The target is L-fuculose-phosphate aldolase from Gammaproteobacteria.

Target sequence: MSKQRFSAARRELCETLHALADARLSPGSTGNASVRVDGGLLISPTGAVCSQIQPADVVFIDSEGAPEAGALKPSSEWHMHFALYCERPEIGGIVHCHSRYATTLACLRKSIPAYHYMIAMAGGDSIRLADYATFGTEALAEAVVNALKDRKACLMANHGQIALGATSEQALALAIQVEDLAAGYYQCLTLGEPSLLTREEMAEVLEKFSGYGQQPGQHT

Starting minibinder sequence: MSEEEERFRFRLRMYAYLRRRFVRRVARALRRGNFEAIPRIKEEFIETVAATLDGDEAEMVLENLDFIEEEVEEEEEEEEEEEER

Here is the predicted structure of the unmutated complex.
Amino acid sequence: MSKQRFSAARRELCETLHALADARLSPGSTGNASVRVDGGLLISPTGAVCSQIQPADVVFIDSEGAPEAGALKPSSEWHMHFALYCERPEIGGIVHCHSRYATTLACLRKSIPAYHYMIAMAGGDSIRLADYATFGTEALAEAVVNALKDRKACLMANHGQIALGATSEQALALAIQVEDLAAGYYQCLTLGEPSLLTREEMAEVLEKFSGYGQQPGQHT
Amino acid sequence: MSEEEERFRFRLRMYAYLRRRFVRRVARALRRGNFEAIPRIKEEFIETVAATLDGDEAEMVLENLDFIEEEVEEEEEEEEEEEER
Repeated sequence: MSKQRFSAARRELCETLHALADARLSPGSTGNASVRVDGGLLISPTGAVCSQIQPADVVFIDSEGAPEAGALKPSSEWHMHFALYCERPEIGGIVHCHSRYATTLACLRKSIPAYHYMIAMAGGDSIRLADYATFGTEALAEAVVNALKDRKACLMANHGQIALGATSEQALALAIQVEDLAAGYYQCLTLGEPSLLTREEMAEVLEKFSGYGQQPGQHT
Repeated sequence: MSEEEERFRFRLRMYAYLRRRFVRRVARALRRGNFEAIPRIKEEFIETVAATLDGDEAEMVLENLDFIEEEVEEEEEEEEEEEER
């Protein structure tokens, strides 16, 4: 039997894609995810149904961008993932999806303010909105990189959301939290204007989160 | 190709991306008169290159910043032409 490279990372990414589908964040064939590996990255294939992906289906992208013999075509959005891995050496996983509430707010071109203290899980006092650009372009990658400065997640105008982590599992956990926060903010807006936490209140939360629940060696 | 050579080539591709990104950011800052942003842009580039390349590779690149500055001047001219169109 032939053995594909990065078997552990392939299983990790596959499990992340299955969990993305299980969390109902990838209707149909939407959404993509990636992990950093030695000498490249692994990414979901284009047109993937996340619940059906097998470890052999994920695509290794090297310095030349050439797929291995028999490999599927990578997600058309792989350049955005590559840009983020270049800009953020600390991340090992990325999740992008068109989850319902995050996408709804993104289509309204709204960011998510500090209406809930858990916004701090995205690395700051807001979840920013990246400017609109056509999928698969350098302009979109730049807009997302800019919106993610000092953040772990952002919305993408008229598109969806993207979340970063030290692993793809952590990136997925954050994407789930972003969707939940988006749903809560949406509900607040249907009832009125939420009272926001102050900059000082959010700074205190961020300080507590820097040490919260971490074991030595588990930093993001 | 060996696995070590493969990793080296990937580091070079990441560096090529970072260099183009740096050149674009500096050129935009110069065109907009936002000179105060340039030291921060440079610091971010240096830190990211150091985290991406091996130590000797990073030192060689950073010792040759003058060649990058020439690319910034070329990029500034190209962006000015595109904006006027």

All structures here, and all verdicts on whether a change strengthens, weakens or preserves binding, are computed rather than measured.

## Variant 1: Arg21Pro

If we introduce Arg21Pro, should we expect the binder to improve?

Result: No, expect a steep decline. In the starting design, Arg21 on the binder's first helix forms salt bridges with the target's Glu87 and Glu142 and a hydrogen bond with its Asn146. With proline, the model cannot place the binder reliably. Proline offers none of those interactions and also tends to disrupt helices.

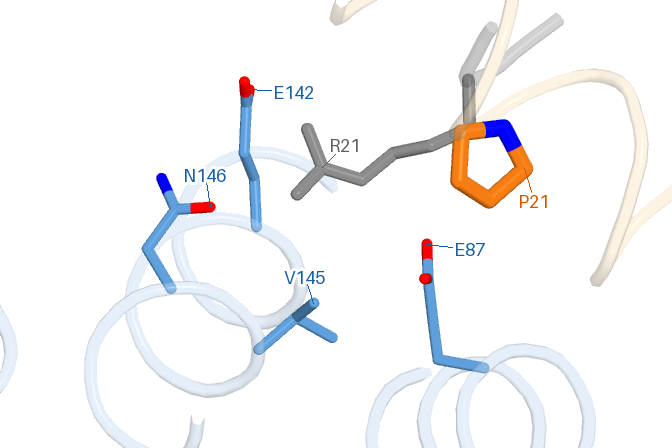
Arg21Pro laid onto the earlier pose near Glu87, Glu142 and Asn146, with the old side chain in gray, the new one in orange and target residues in blue. In every panel, a dashed line is a polar contact in that particular model; the discussion ignores those that don't recur across predictions.

## Variant 2: Arg21Thr

Does binding get worse or better with Arg21Thr?

Result: Much worse, most likely. Again no dependable pose emerges. Threonine is easier on a helix than proline, so the shared problem is probably the loss of a long, positive side chain that can reach both target glutamates.

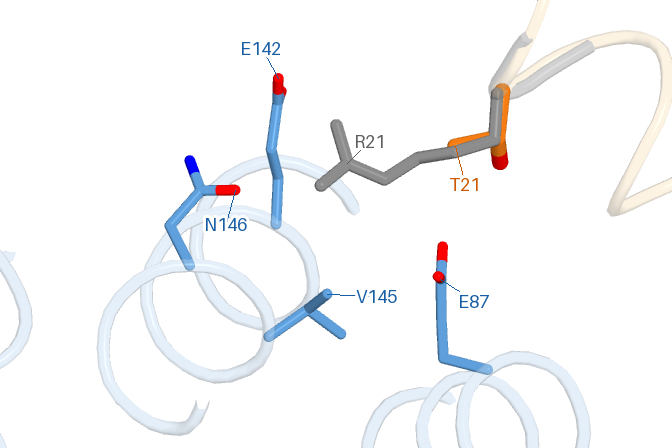
Arg21Thr laid onto the earlier pose near the target's Glu87, Glu142 and Asn146.

## Variant 3: Arg13Met

Does Arg13Met damage binding?

Result: It doesn't; predicted binding improves. Arg13, also on the first helix, lies against the target's Ser63 and Phe82 and hydrogen-bonds to the Ser63 backbone. Methionine gives up that bond but keeps both neighbors and adds the target's Trp78. A flexible, nonpolar side chain seems to suit this aromatic patch better than a charged one. This variant becomes the current lead.

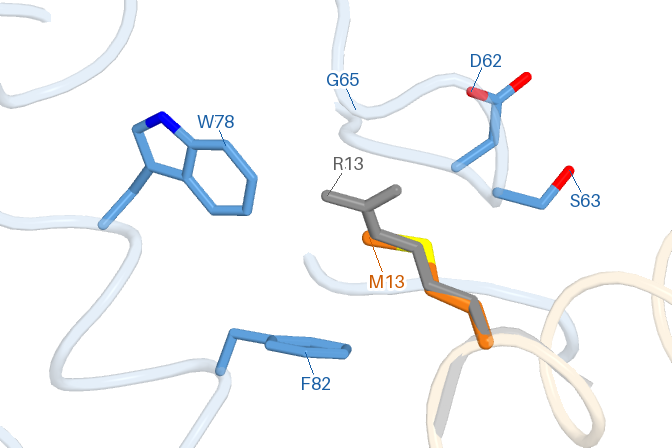
Arg13Met beside the target's Ser63, Trp78 and Phe82.

## Variant 4: Ala51Phe

Does Ala51Phe help or hurt?

Result: It hurts badly, by prediction. Ala51, on the binder's second helix, rests against Pro89 in a target loop. Phenylalanine still touches that proline, but the binder's Thr48 no longer does. The large ring may hold the helix away from a surface that alanine lets it approach closely.

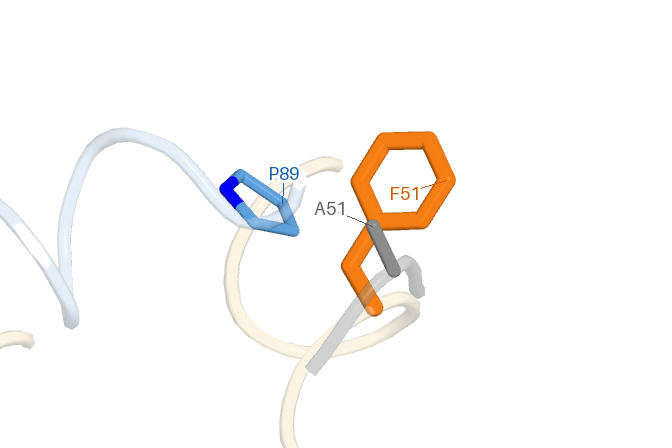
Ala51Phe beside the target's Pro89.

## Variant 5: Met14Ala + Leu18Phe

Is it correct to say that Met14Ala + Leu18Phe outperforms the current lead?

Result: Incorrect; it is predicted to fall far short. In the lead, the binder's Met14 covers the target's Phe82 and Cys86, and Leu18 also meets Cys86. The variant's placement is too uncertain to read contacts from. Shrinking one side chain could leave a gap and enlarging the other could crowd the surface, but their effects cannot be separated.

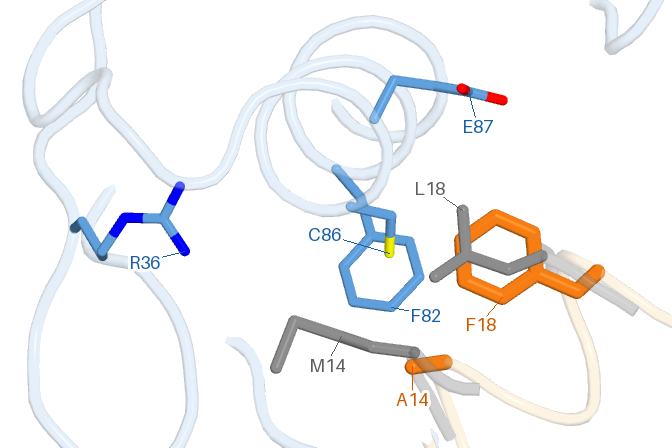
Met14Ala + Leu18Phe near the target's Phe82, Cys86 and Glu87.

## Variant 6: Phe10Arg

Should we expect Phe10Arg to improve the binder?

Result: No, expect a large drop. The binder's Phe10 nestles among the target's Gly39, Gly40, Asp62, Ser63 and Phe82. With arginine, the model finds no convincing arrangement. Glycines leave backbone exposed for a flat ring to lie against, and a flexible, charged side chain is probably a poor substitute, even with an aspartate nearby.

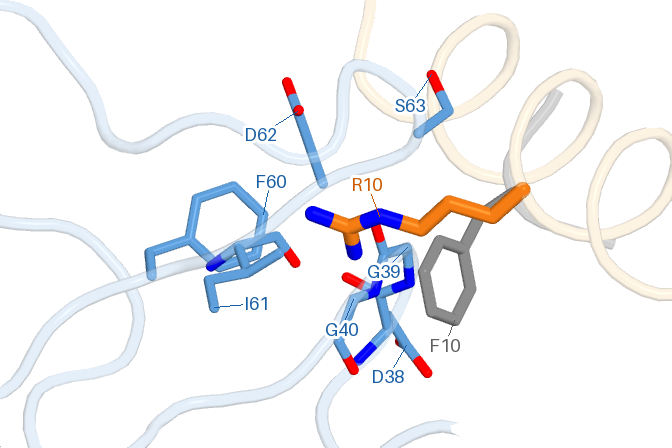
Phe10Arg laid onto the earlier pose near the target's Gly39, Gly40, Asp62 and Ser63.

## Variant 7: Phe10Trp + Leu18Arg

Is binding worse or better with Phe10Trp + Leu18Arg?

Result: Far worse, most likely. The binder again has no trustworthy pose. Tryptophan stays aromatic but may be too big for the site Phe10 fills, while arginine puts a charge where Leu18 meets the target's Cys86. Either or both could be responsible.

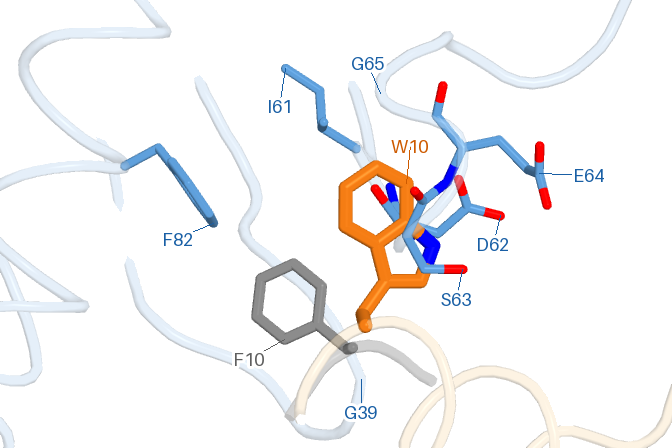
Phe10Trp laid onto the earlier pose near the target's Gly39, Asp62, Ser63 and Phe82.

## Variant 8: Glu44Tyr

Does Glu44Tyr weaken binding?

Result: It doesn't; computed binding is about the same. On the second helix, Glu44 forms a salt bridge with the target's Lys149. Tyrosine instead hydrogen-bonds to the side chain and backbone of the target's Glu87. Elsewhere, the binder's Arg25 gains a salt bridge to Glu87, Arg21 stops pressing against that residue, and Arg24 loses its salt bridge to the target's Glu138. Gains and losses appear to cancel, and the lead keeps Glu44.

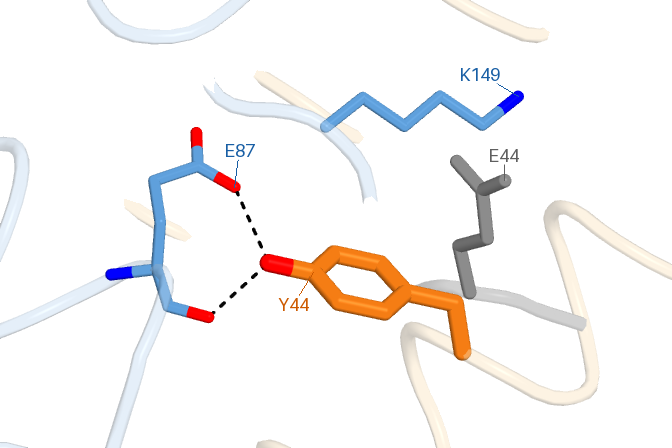
Glu44Tyr with the target's Glu87 and Lys149.

## Variant 9: Tyr17Phe

Will Tyr17Phe help or hurt?

Result: It is predicted to hurt a great deal. The binder's Tyr17 lies across the target's Phe82, Ala83, Cys86 and Glu87, and hydrogen-bonds to Glu87. Phenylalanine keeps the first three but loses Glu87 altogether, and a new contact between the binder's Arg21 and the target's Val145 does not compensate. The two side chains differ only by a hydroxyl, which points to that hydrogen bond as an important anchor.

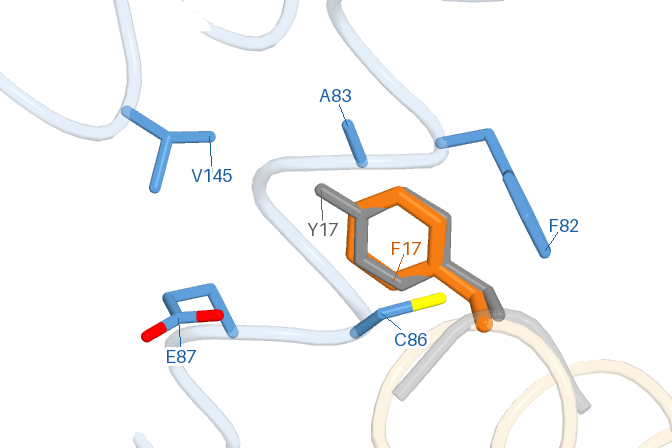
Tyr17Phe among the target's Phe82, Ala83, Cys86, Glu87 and Val145.

## Variant 10: Arg20His + Arg28Gln

Is it fair to say that Arg20His + Arg28Gln beats the current lead?

Result: No; in the model it underperforms by a wide margin. The binder's Arg20 only grazes the target's Glu138, and histidine makes a hydrogen bond there. Meanwhile, Arg28's salt bridge to the target's Glu142 disappears, with glutamine finding no lasting partner. Removing positive charge opposite an acidic helix is a plausible cause, though neither change is tested alone.

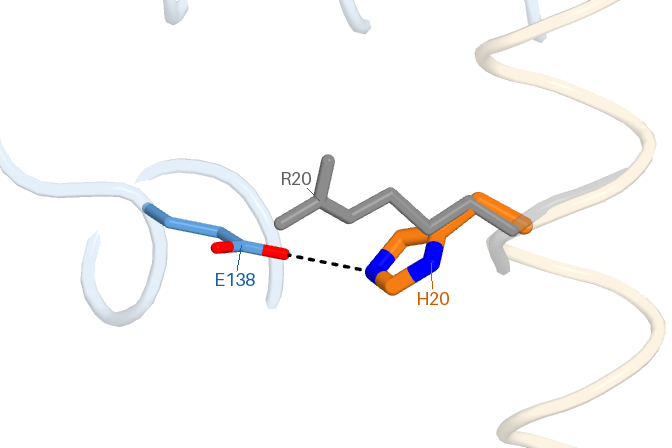
Arg20His beside the target's Glu138.

## Variant 11: Arg7Asn

If we introduce Arg7Asn, should the binder improve?

Result: No, expect no meaningful difference. Arg7, early in the first helix, leans against the target's Asp38. Asparagine keeps that contact and adds a hydrogen bond to the backbone of the target's Gly39, while the binder's Arg24 loses its salt bridge to Glu138. This position seems not to need a charge, but the change is not carried forward.

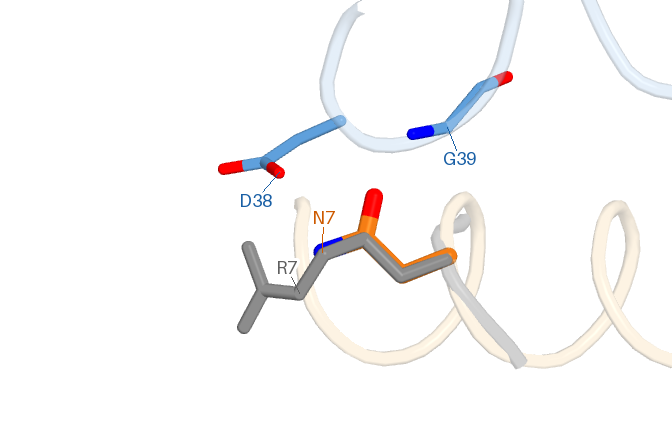
Arg7Asn beside the target's Asp38 and Gly39.

## Variant 12: Arg21Leu + Ala51Leu

Does Arg21Leu + Ala51Leu make binding worse or better?

Result: Much worse, in all likelihood. The model cannot settle on a bound position. Leucine is comfortable in helices, but at binder position 21 it cannot form salt bridges, and at 51 it adds bulk next to the target's Pro89. Both echo earlier variants, so neither can take the blame alone.

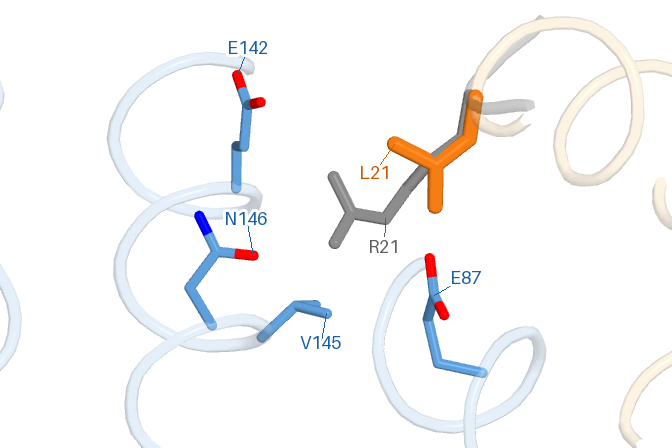
Arg21Leu laid onto the earlier pose near the target's Glu87, Glu142 and Asn146.

## Variant 13: Arg9Lys + Thr48Leu

Is Arg9Lys + Thr48Leu harmful to binding?

Result: It isn't; binding is predicted to improve. The binder's Arg9 has a salt bridge with the target's Glu64, whereas lysine merely brushes Ser63. On the second helix, Thr48 touches the target's Pro89, and leucine extends that contact to Glu87. The binder's Arg21 no longer presses against Glu87 but keeps its salt bridges. Leucine's broader nonpolar contact may explain the gain, although the changes are only tested together. Both enter the current lead.

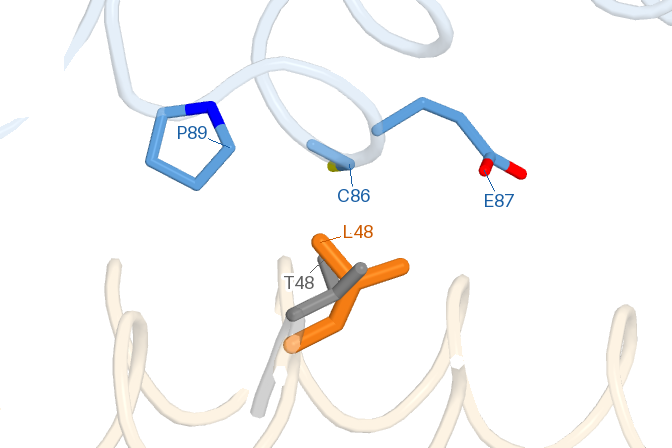
Thr48Leu near the target's Cys86, Glu87 and Pro89.

## Variant 14: Leu48Phe

Does Leu48Phe help or hurt?

Result: It hurts severely, according to the prediction. The binder's Leu48 fits against the target's Glu87 and Pro89, but with phenylalanine the pose becomes unreliable. This spot appears to accommodate threonine or leucine more readily than a large, rigid ring.

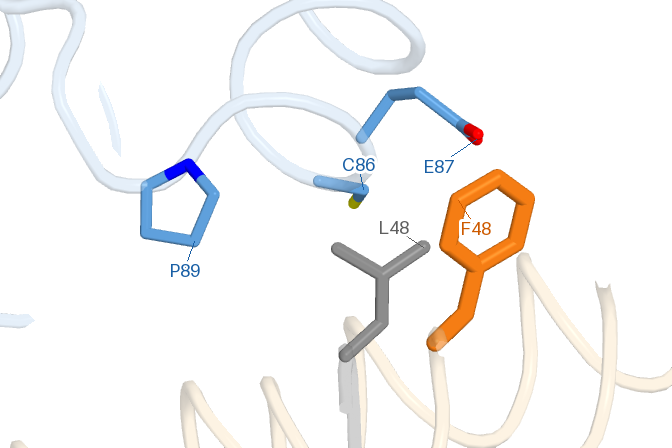
Leu48Phe near the target's Cys86, Glu87 and Pro89.

## Variant 15: Ile41Leu

Is it correct that Ile41Leu outperforms the current lead?

Result: Incorrect; predicted performance is on par. Neither side chain at this second-helix position keeps steady contact with the target, so a conservative swap probably has little to alter. The lead retains Ile41.

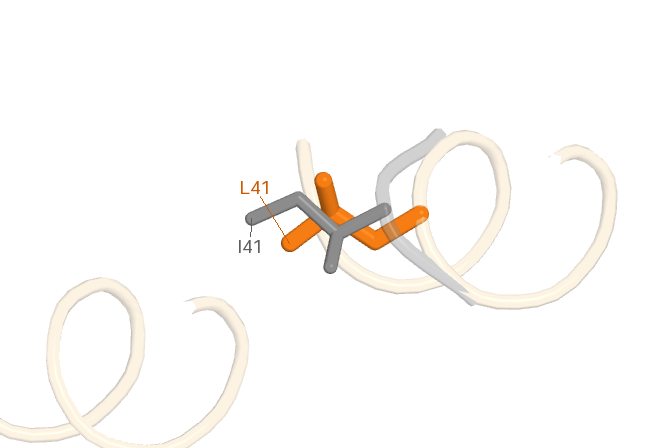
Ile41Leu, with no target residue close enough to be drawn.

## What this target wants

The best design overall combines Arg9Lys + Arg13Met + Thr48Leu. It is predicted to bind far better than the starting design, and its interface is modelled with confidence.

Final sequence: MSEEEERFKFRLMMYAYLRRRFVRRVARALRRGNFEAIPRIKEEFIELVAATLDGDEAEMVLENLDFIEEEVEEEEEEEEEEEER

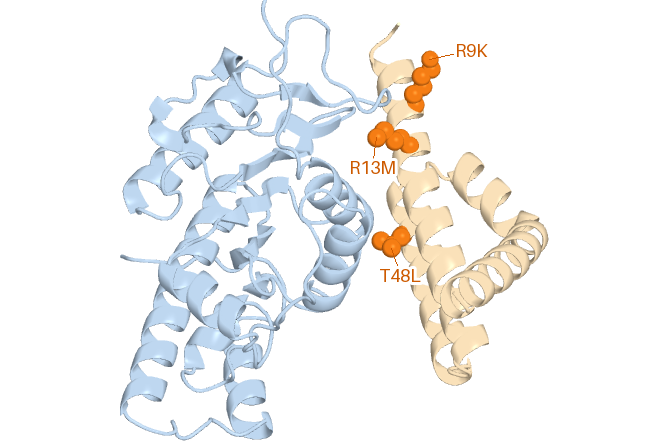
The whole final complex, with the target in pale blue, the binder in pale orange and the side chains that differ from the start as orange spheres.

The predictions favor a first helix with a well-fitted nonpolar stretch followed by positive charges. The binder's Phe10 fills the site by the target's Gly39 and Gly40, Met13 reaches Trp78 and Phe82, and Met14 and Leu18 cover Cys86. Binder position 17 wants tyrosine, with its hydroxyl bonded to the target's Glu87. Position 21 wants arginine, bridging Glu87 and Glu142, with the binder's Arg24 and Arg28 adding salt bridges along the acidic helix.

On the second helix, the predictions favor modest side chains against the target's Pro89: leucine at 48 and alanine at 51. Binder positions 7, 41 and 44 tolerate the alternatives tried. They argue against replacing Arg21, removing the Tyr17 hydroxyl, putting arginine at 10, or placing phenylalanine at 48 or 51.